User: The target is a C-type lysozyme inhibitor domain-containing protein from unclassified Alphaproteobacteria.

Target sequence: MIEKFVFKFFVVLTTTFFLSSCEKFKRFGQEKYLCSENKLSINQIDIIKTNSIKKAYMVIEGQEVPIQIESIDKNEILLFSNNFKIKINKNNNEVSISDENKIHFLKCESETFNM

Starting nanobody, numbered sequentially: QVQLVESGGGLVQAGDSLRLSCAASGRTSSIFIVAWFRQAPGKEREFVAAILWRNGSTYYADSVRGRFTISKDNAKNTVNLRMNSLKSEDTAIYYCAATTRAGEEIDLTEEYFDYWGQGTQVTVSS

Modelled complex:
């Protein structure tokens, strides 16, 4: 009885998961920049594209923070927040964060996902 | 062991464009970043724009972003500052500066830059 219930529950879960995955799967791309330990505690920067929408966020001190996209082209991604600019060089994965007082360089590795 | 010589300053009208040049010589392969600074009468020397020597990444003060363009001519070891839509508040002595100190953090202050040119005057009349 318990095994038959667990089997039915497992089949329902797997079916629901597949159906939910199919229904929630939209065409999207993701570019992740995973950053080594740094003084700003920025762990990663993500650019997410879904259909016609582009969003960016970063993980700083373990917290997701939305960030604005200024421009994206084949060589460069420019992002900004109230107090700073972020530049990503797509050719060498150089990431810099700057304001009028300083430039910080981060060491990051890129990952690209398309679905 | 790096020498910097500015040129291209002068008197222009508001709304005009002007191009400054900074010719680098000596041990130019050791340069990490080149920056333009400016000093208006009675004011502190302030950061204007910077370019990384090897990869050409650029950085701008907010007051000049969208109007000024910094670039590097690798063949001539020259850094240029093209200044468009000039305003009277852009009147200053413009200095080219360089540092050879690489690192994860660069201060955009005059104390961080070890090599300086003599300056070139830019005057923007109304």

Expert: All structures and effects here are computed rather than measured by experiment.

User: What is the expected effect of the nanobody mutations I106V+D107K?

Expert: Binding is expected to stay about the same, so the start remains the working design. In CDR3, Val106 keeps isoleucine's backbone hydrogen bonding with target Ile103. Lys107 gives up aspartate's salt bridge to target Lys102, and binder Glu105 loses its own to target Lys39, suggesting these charge pairs are dispensable.

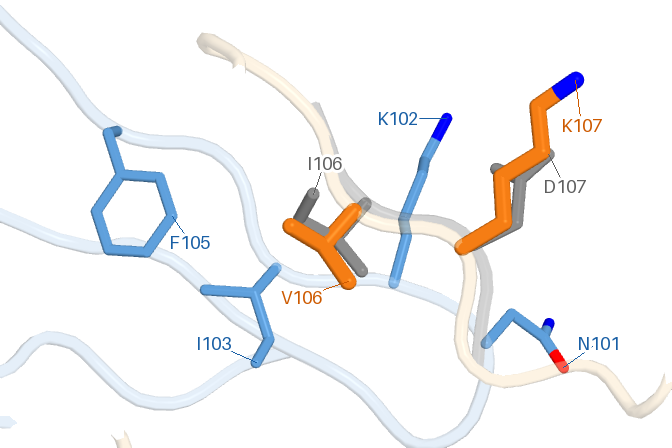
I106V+D107K near target Asn101, Lys102, Ile103 and Phe105, with old side chains gray, new ones orange and target residues blue. Each close-up shows one of several predicted models, with close polar atoms joined by dashes; the text counts only contacts that most of the models share.

User: How would you classify the effect of G103F?

Expert: Predicted binding is greatly decreased. Like glycine, this CDR3 phenylalanine only grazes target Phe105, while binder Leu108 stops packing against target Glu100 and Lys102. The ring may disturb the loop.

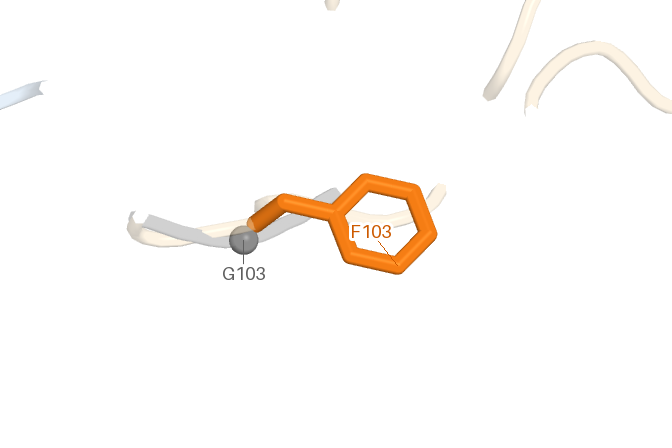
G103F, with no target residue close enough to draw.

User: What happens if we go with N55S+I106V+D107K?

Expert: Predicted binding improves, and this becomes the working design. The CDR3 pair was neutral alone, which points to N55S in CDR2, at least in this combination. Serine and asparagine both hydrogen-bond to target Glu94, so the contacts don't explain the gain, though the smaller donor may fit more easily.

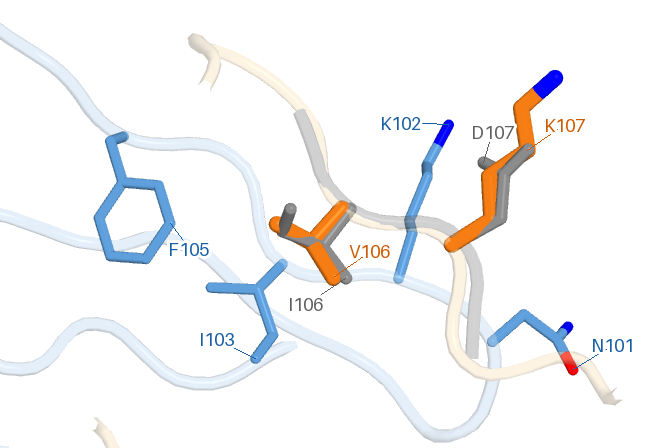
The I106V+D107K portion of the variant, near target Asn101, Lys102, Ile103 and Phe105.

User: Is binding gained or reduced with S57N?

Expert: Reduced, in the prediction. CDR2's Asn57 retains serine's hydrogen bond to target Glu94, adds one to target Asn89 and rests against target Lys87. Extra contacts don't help here, perhaps because the larger amide fits awkwardly.

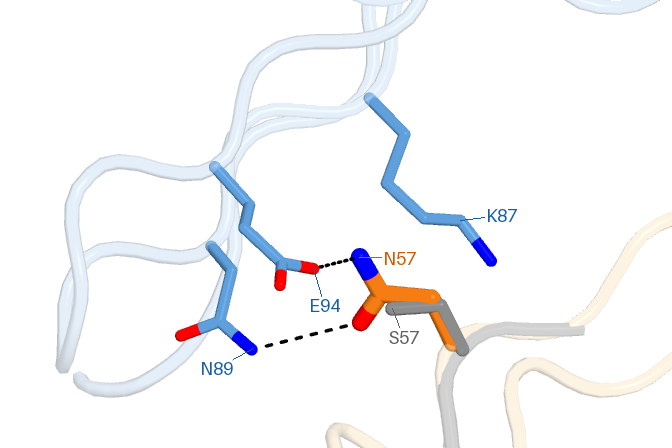
S57N near target Lys87, Asn89 and Glu94.

User: What's the likely effect of I33L+F113W?

Expert: A predicted gain, and both mutations join the working design. In CDR1, Ile33 only brushed target Ile103, whereas Leu33 packs against target Phe105, a good hydrophobic match. Binder Glu104 also settles against target Asn38 and Lys39. Neither residue at CDR3 position 113 touches the target steadily, but neither mutation is tested alone, so the credit stays open.

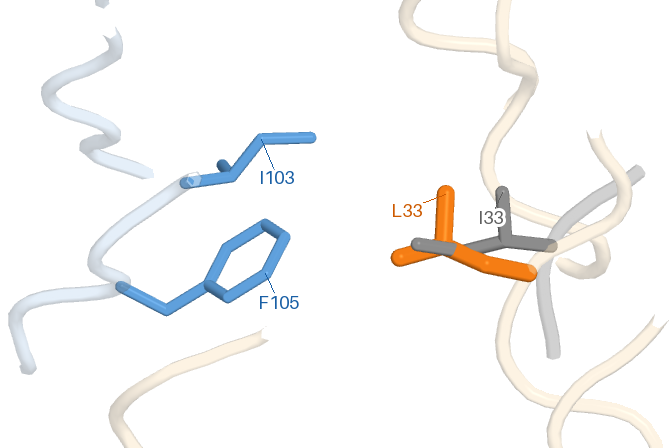
I33L near target Ile103 and Phe105.

User: Is the L108I variant a tighter or looser binder than the working design?

Expert: It is predicted to be much looser. CDR3's Leu108 lies against target Asn101, Lys102 and Ile103. Isoleucine keeps the backbone bonding to Asn101 but trades Lys102 for Glu100, and binder Glu104 loses its hold on target Lys39. Branching nearer the backbone may shift the loop.

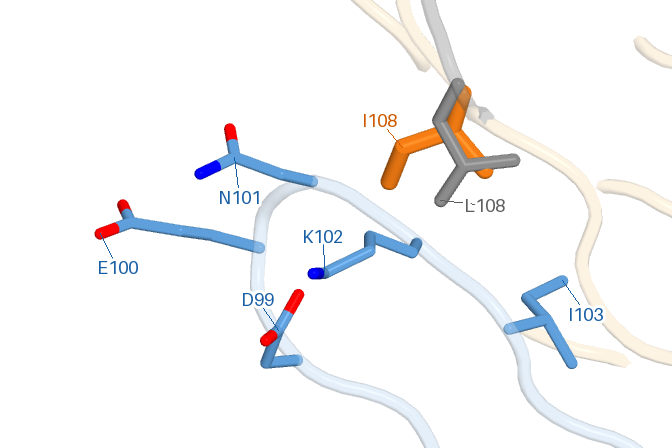
L108I beside target Asp99 through Ile103.

User: What effect is expected from Y59L?

Expert: It is expected to diminish binding. CDR2's Tyr59 hydrogen-bonds to target Ser96 and packs against Ser96 and Ile103. Leucine, lacking both ring and hydroxyl, keeps only Ile103, and new hydrogen bonds from binder Ser57 and Thr58 apparently don't compensate.

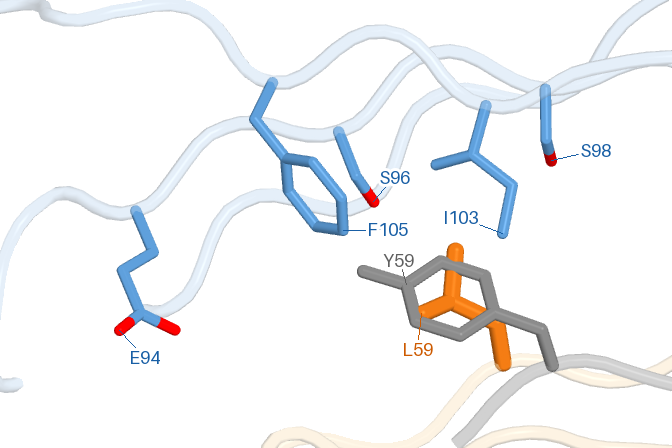
Y59L near target Glu94, Ser96, Ser98, Ile103 and Phe105.

User: Does Y59F+L108Y leave binding increased, decreased or unchanged?

Expert: Decreased, as modelled. Binder Phe59 preserves the packing and reaches target Phe105, but cannot hydrogen-bond to target Ser96. Binder Tyr108 keeps leucine's contacts and adds target Glu100. The missing hydroxyl is a plausible cause, though the bulk at 108 could also matter.

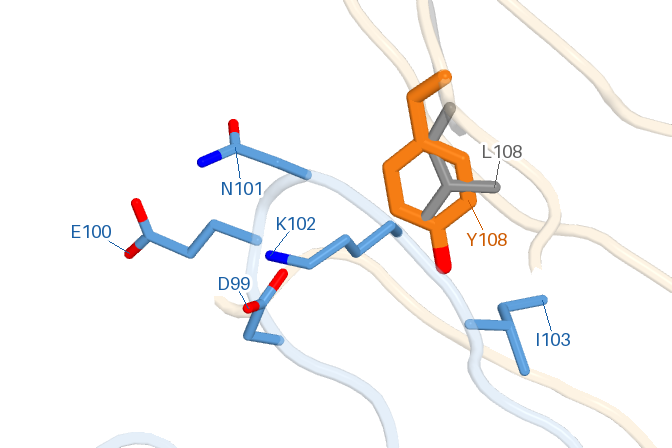
L108Y beside target Asp99 through Ile103.

User: What happens with Y59W+L108D?

Expert: Predicted binding gets much weaker, and no reliable complex emerges. Tryptophan may be too large for Tyr59's place by target Ser96, while aspartate brings negative charge near target Asp99 and Glu100 in place of Leu108's hydrophobic surface. Either could be responsible.

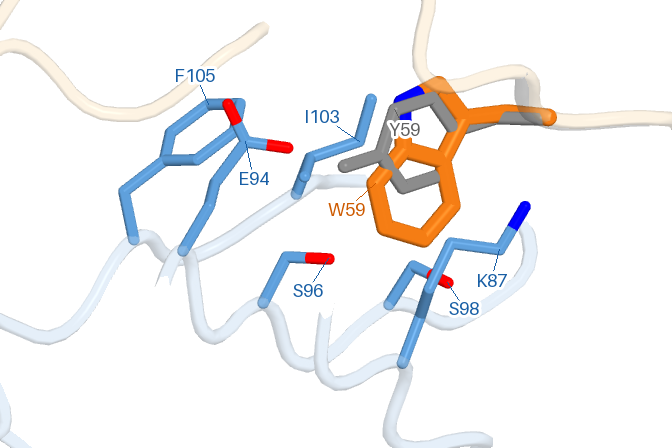
Y59W laid onto the working design's pose, near target Lys87, Glu94, Ser96, Ser98, Ile103 and Phe105.

User: Do we gain or lose binding with G103R?

Expert: We gain, by prediction, and binder Arg103 enters the working design. It scarcely meets target Phe105, just like glycine, but binder Val106 now packs against that ring. The benefit may be indirect. Phenylalanine fared badly here in the starting design, so simply replacing glycine seems insufficient.

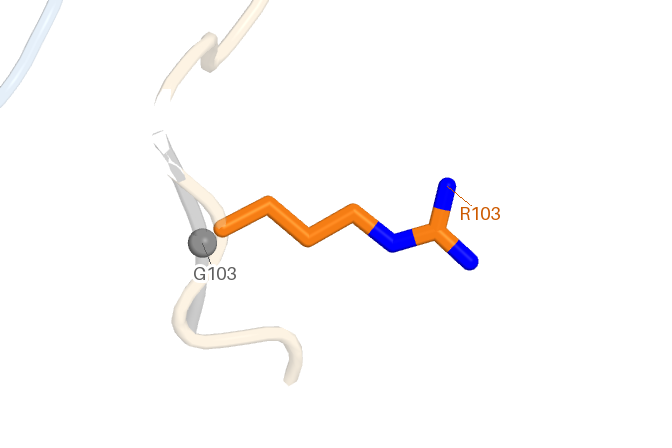
G103R, with no target residue near enough to show.

User: What is L52W+E105S+V106K likely to do?

Expert: A large loss is predicted, with no dependable binding arrangement. CDR2's Leu52 and CDR3's Val106 both packed against target Phe105, and binder Glu105 against target Lys102 and His104. Added bulk and charge could spoil the hydrophobic cluster around Phe105, but the individual effects can't be separated.

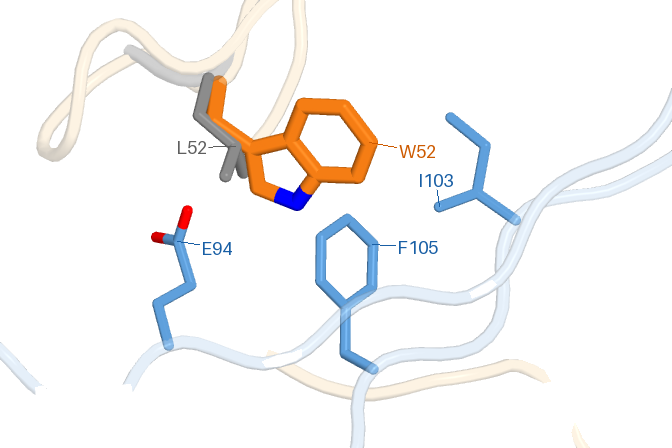
L52W laid onto the working design's pose, near target Glu94, Ile103 and Phe105.

User: Is Y59K+E104T+L108T tighter or looser?

Expert: Far looser in the model, which cannot place it with confidence. It replaces binder Tyr59 and Leu108, both packed against target Ile103, with more polar residues. It also shortens binder Glu104, which hydrogen-bonded to target His104 and the Lys39 backbone. Any of these could contribute.

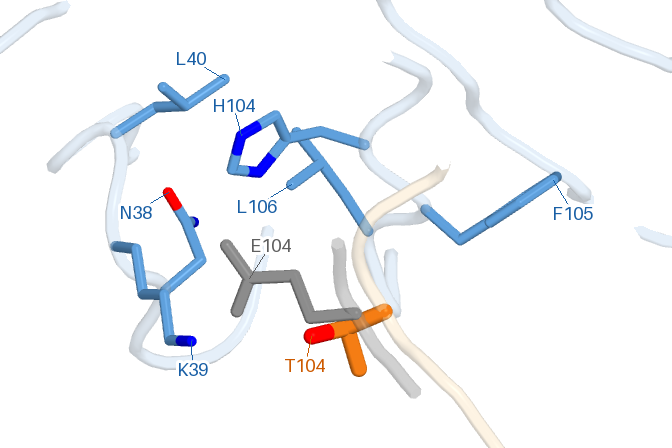
E104T laid onto the working design's pose, near target Asn38 through Leu40 and His104 through Leu106.

User: What should we expect from E105T+L108R?

Expert: Binding is expected to diminish sharply. Binder Thr105 preserves glutamate's contacts with target Lys102 and His104. Binder Arg108 gains a hydrogen bond to the backbone of target Asp99 but abandons leucine's packing against Lys102 and Ile103. That makes L108R the likelier cause, although it isn't isolated.

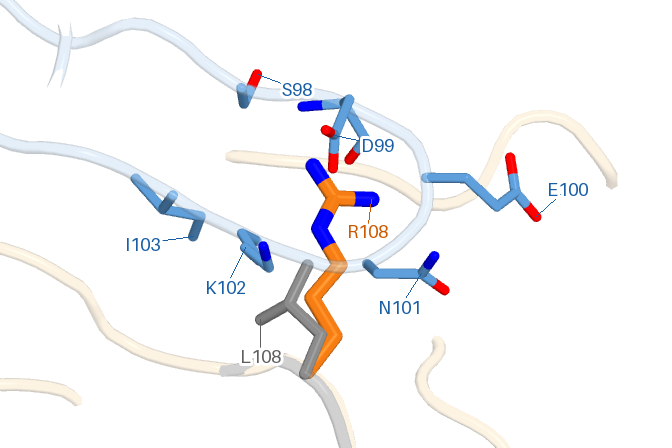
L108R beside target Ser98 through Ile103.

User: How would you classify E104V?

Expert: Computed binding is greatly decreased. Binder Val104 keeps the backbone pairing with target Phe105 and touches His104, but loses glutamate's reach to target Asn38 and Lys39 and its hydrogen bond to His104. Binder Glu105 and Leu33 lose contacts too. A long polar side chain seems to anchor this part of CDR3.

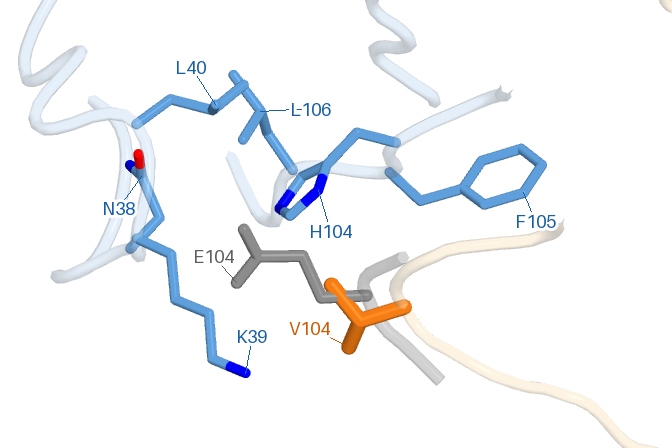
E104V near target Asn38 through Leu40 and His104 through Leu106.

User: And if we go with E104S+E105S?

Expert: Predicted binding gets weaker. Binder Ser104 retains only the backbone pairing with target Phe105, and Ser105 merely skims target Lys102 and His104, which glutamate lay against. Both serines look too short, and a new salt bridge from framework Asp62 to target Lys85 doesn't rescue the variant.

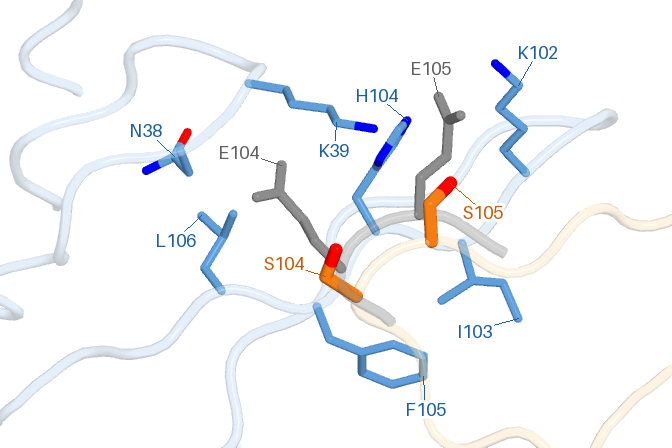
E104S+E105S near target Asn38, Lys39 and Lys102 through Leu106.

User: Is binding gained or reduced with E111G?

Expert: Neither; it is predicted to be about unchanged, so the working design keeps Glu111. This CDR3 position has no lasting target contact as either residue, which probably explains the tolerance.

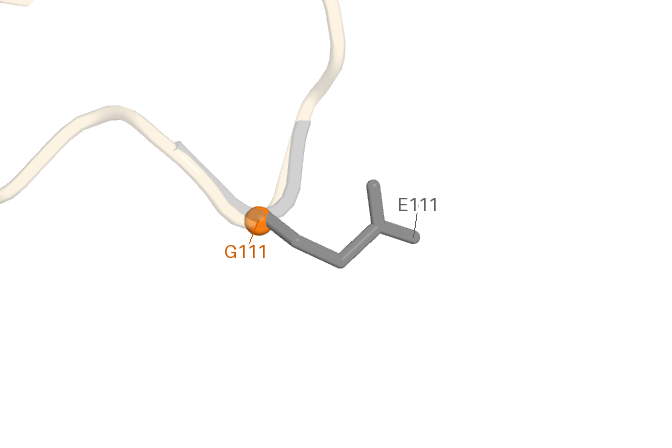
E111G, with no target residue close enough to draw.

User: Which design is best overall, and what does this target want?

Expert: The best carries I33L+N55S+G103R+I106V+D107K+F113W. It is predicted to bind far better than the start, with a confidently modelled interface.

Final sequence: QVQLVESGGGLVQAGDSLRLSCAASGRTSSIFLVAWFRQAPGKEREFVAAILWRSGSTYYADSVRGRFTISKDNAKNTVNLRMNSLKSEDTAIYYCAATTRAREEVKLTEEYWDYWGQGTQVTVSS

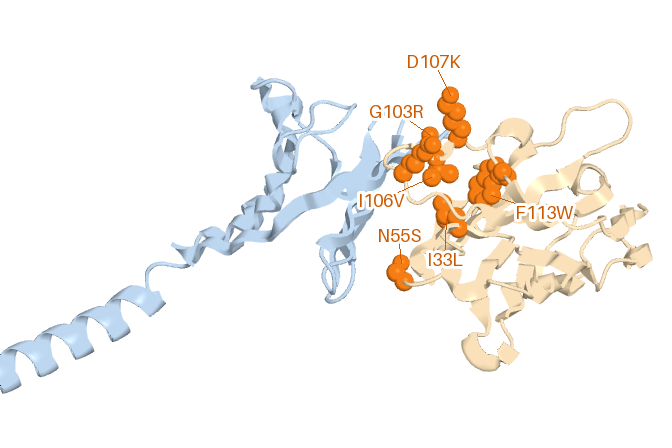
The final complex, with the target pale blue, the binder pale orange and side chains that differ from the start as orange spheres.

The predictions favor a CDR3 whose backbone at 104, 106 and 108 pairs with target Phe105, Ile103 and Asn101. That pairing alone seems insufficient. They also favor binder Glu104 reaching target Asn38, Lys39 and His104, and binder Leu108 lying against target Lys102 and Ile103. Binder Glu105 adds contact with target His104, though its role is never tested alone.

Around target Phe105, the best design gathers hydrophobic side chains from binder Phe32, Leu33, Leu52, Tyr59 and Val106. In CDR2, the predictions prefer small serine donors at 55 and 57 for target Glu94, and tyrosine at 59 for target Ser96. At binder position 103, arginine is favored for reasons that remain unclear.

They argue against shortening binder Glu104, replacing Tyr59 or Leu108 even with close relatives, enlarging Ser57 to asparagine, or putting phenylalanine at 103. The starting salt bridge from binder position 107 and the side chain at 111 appear expendable.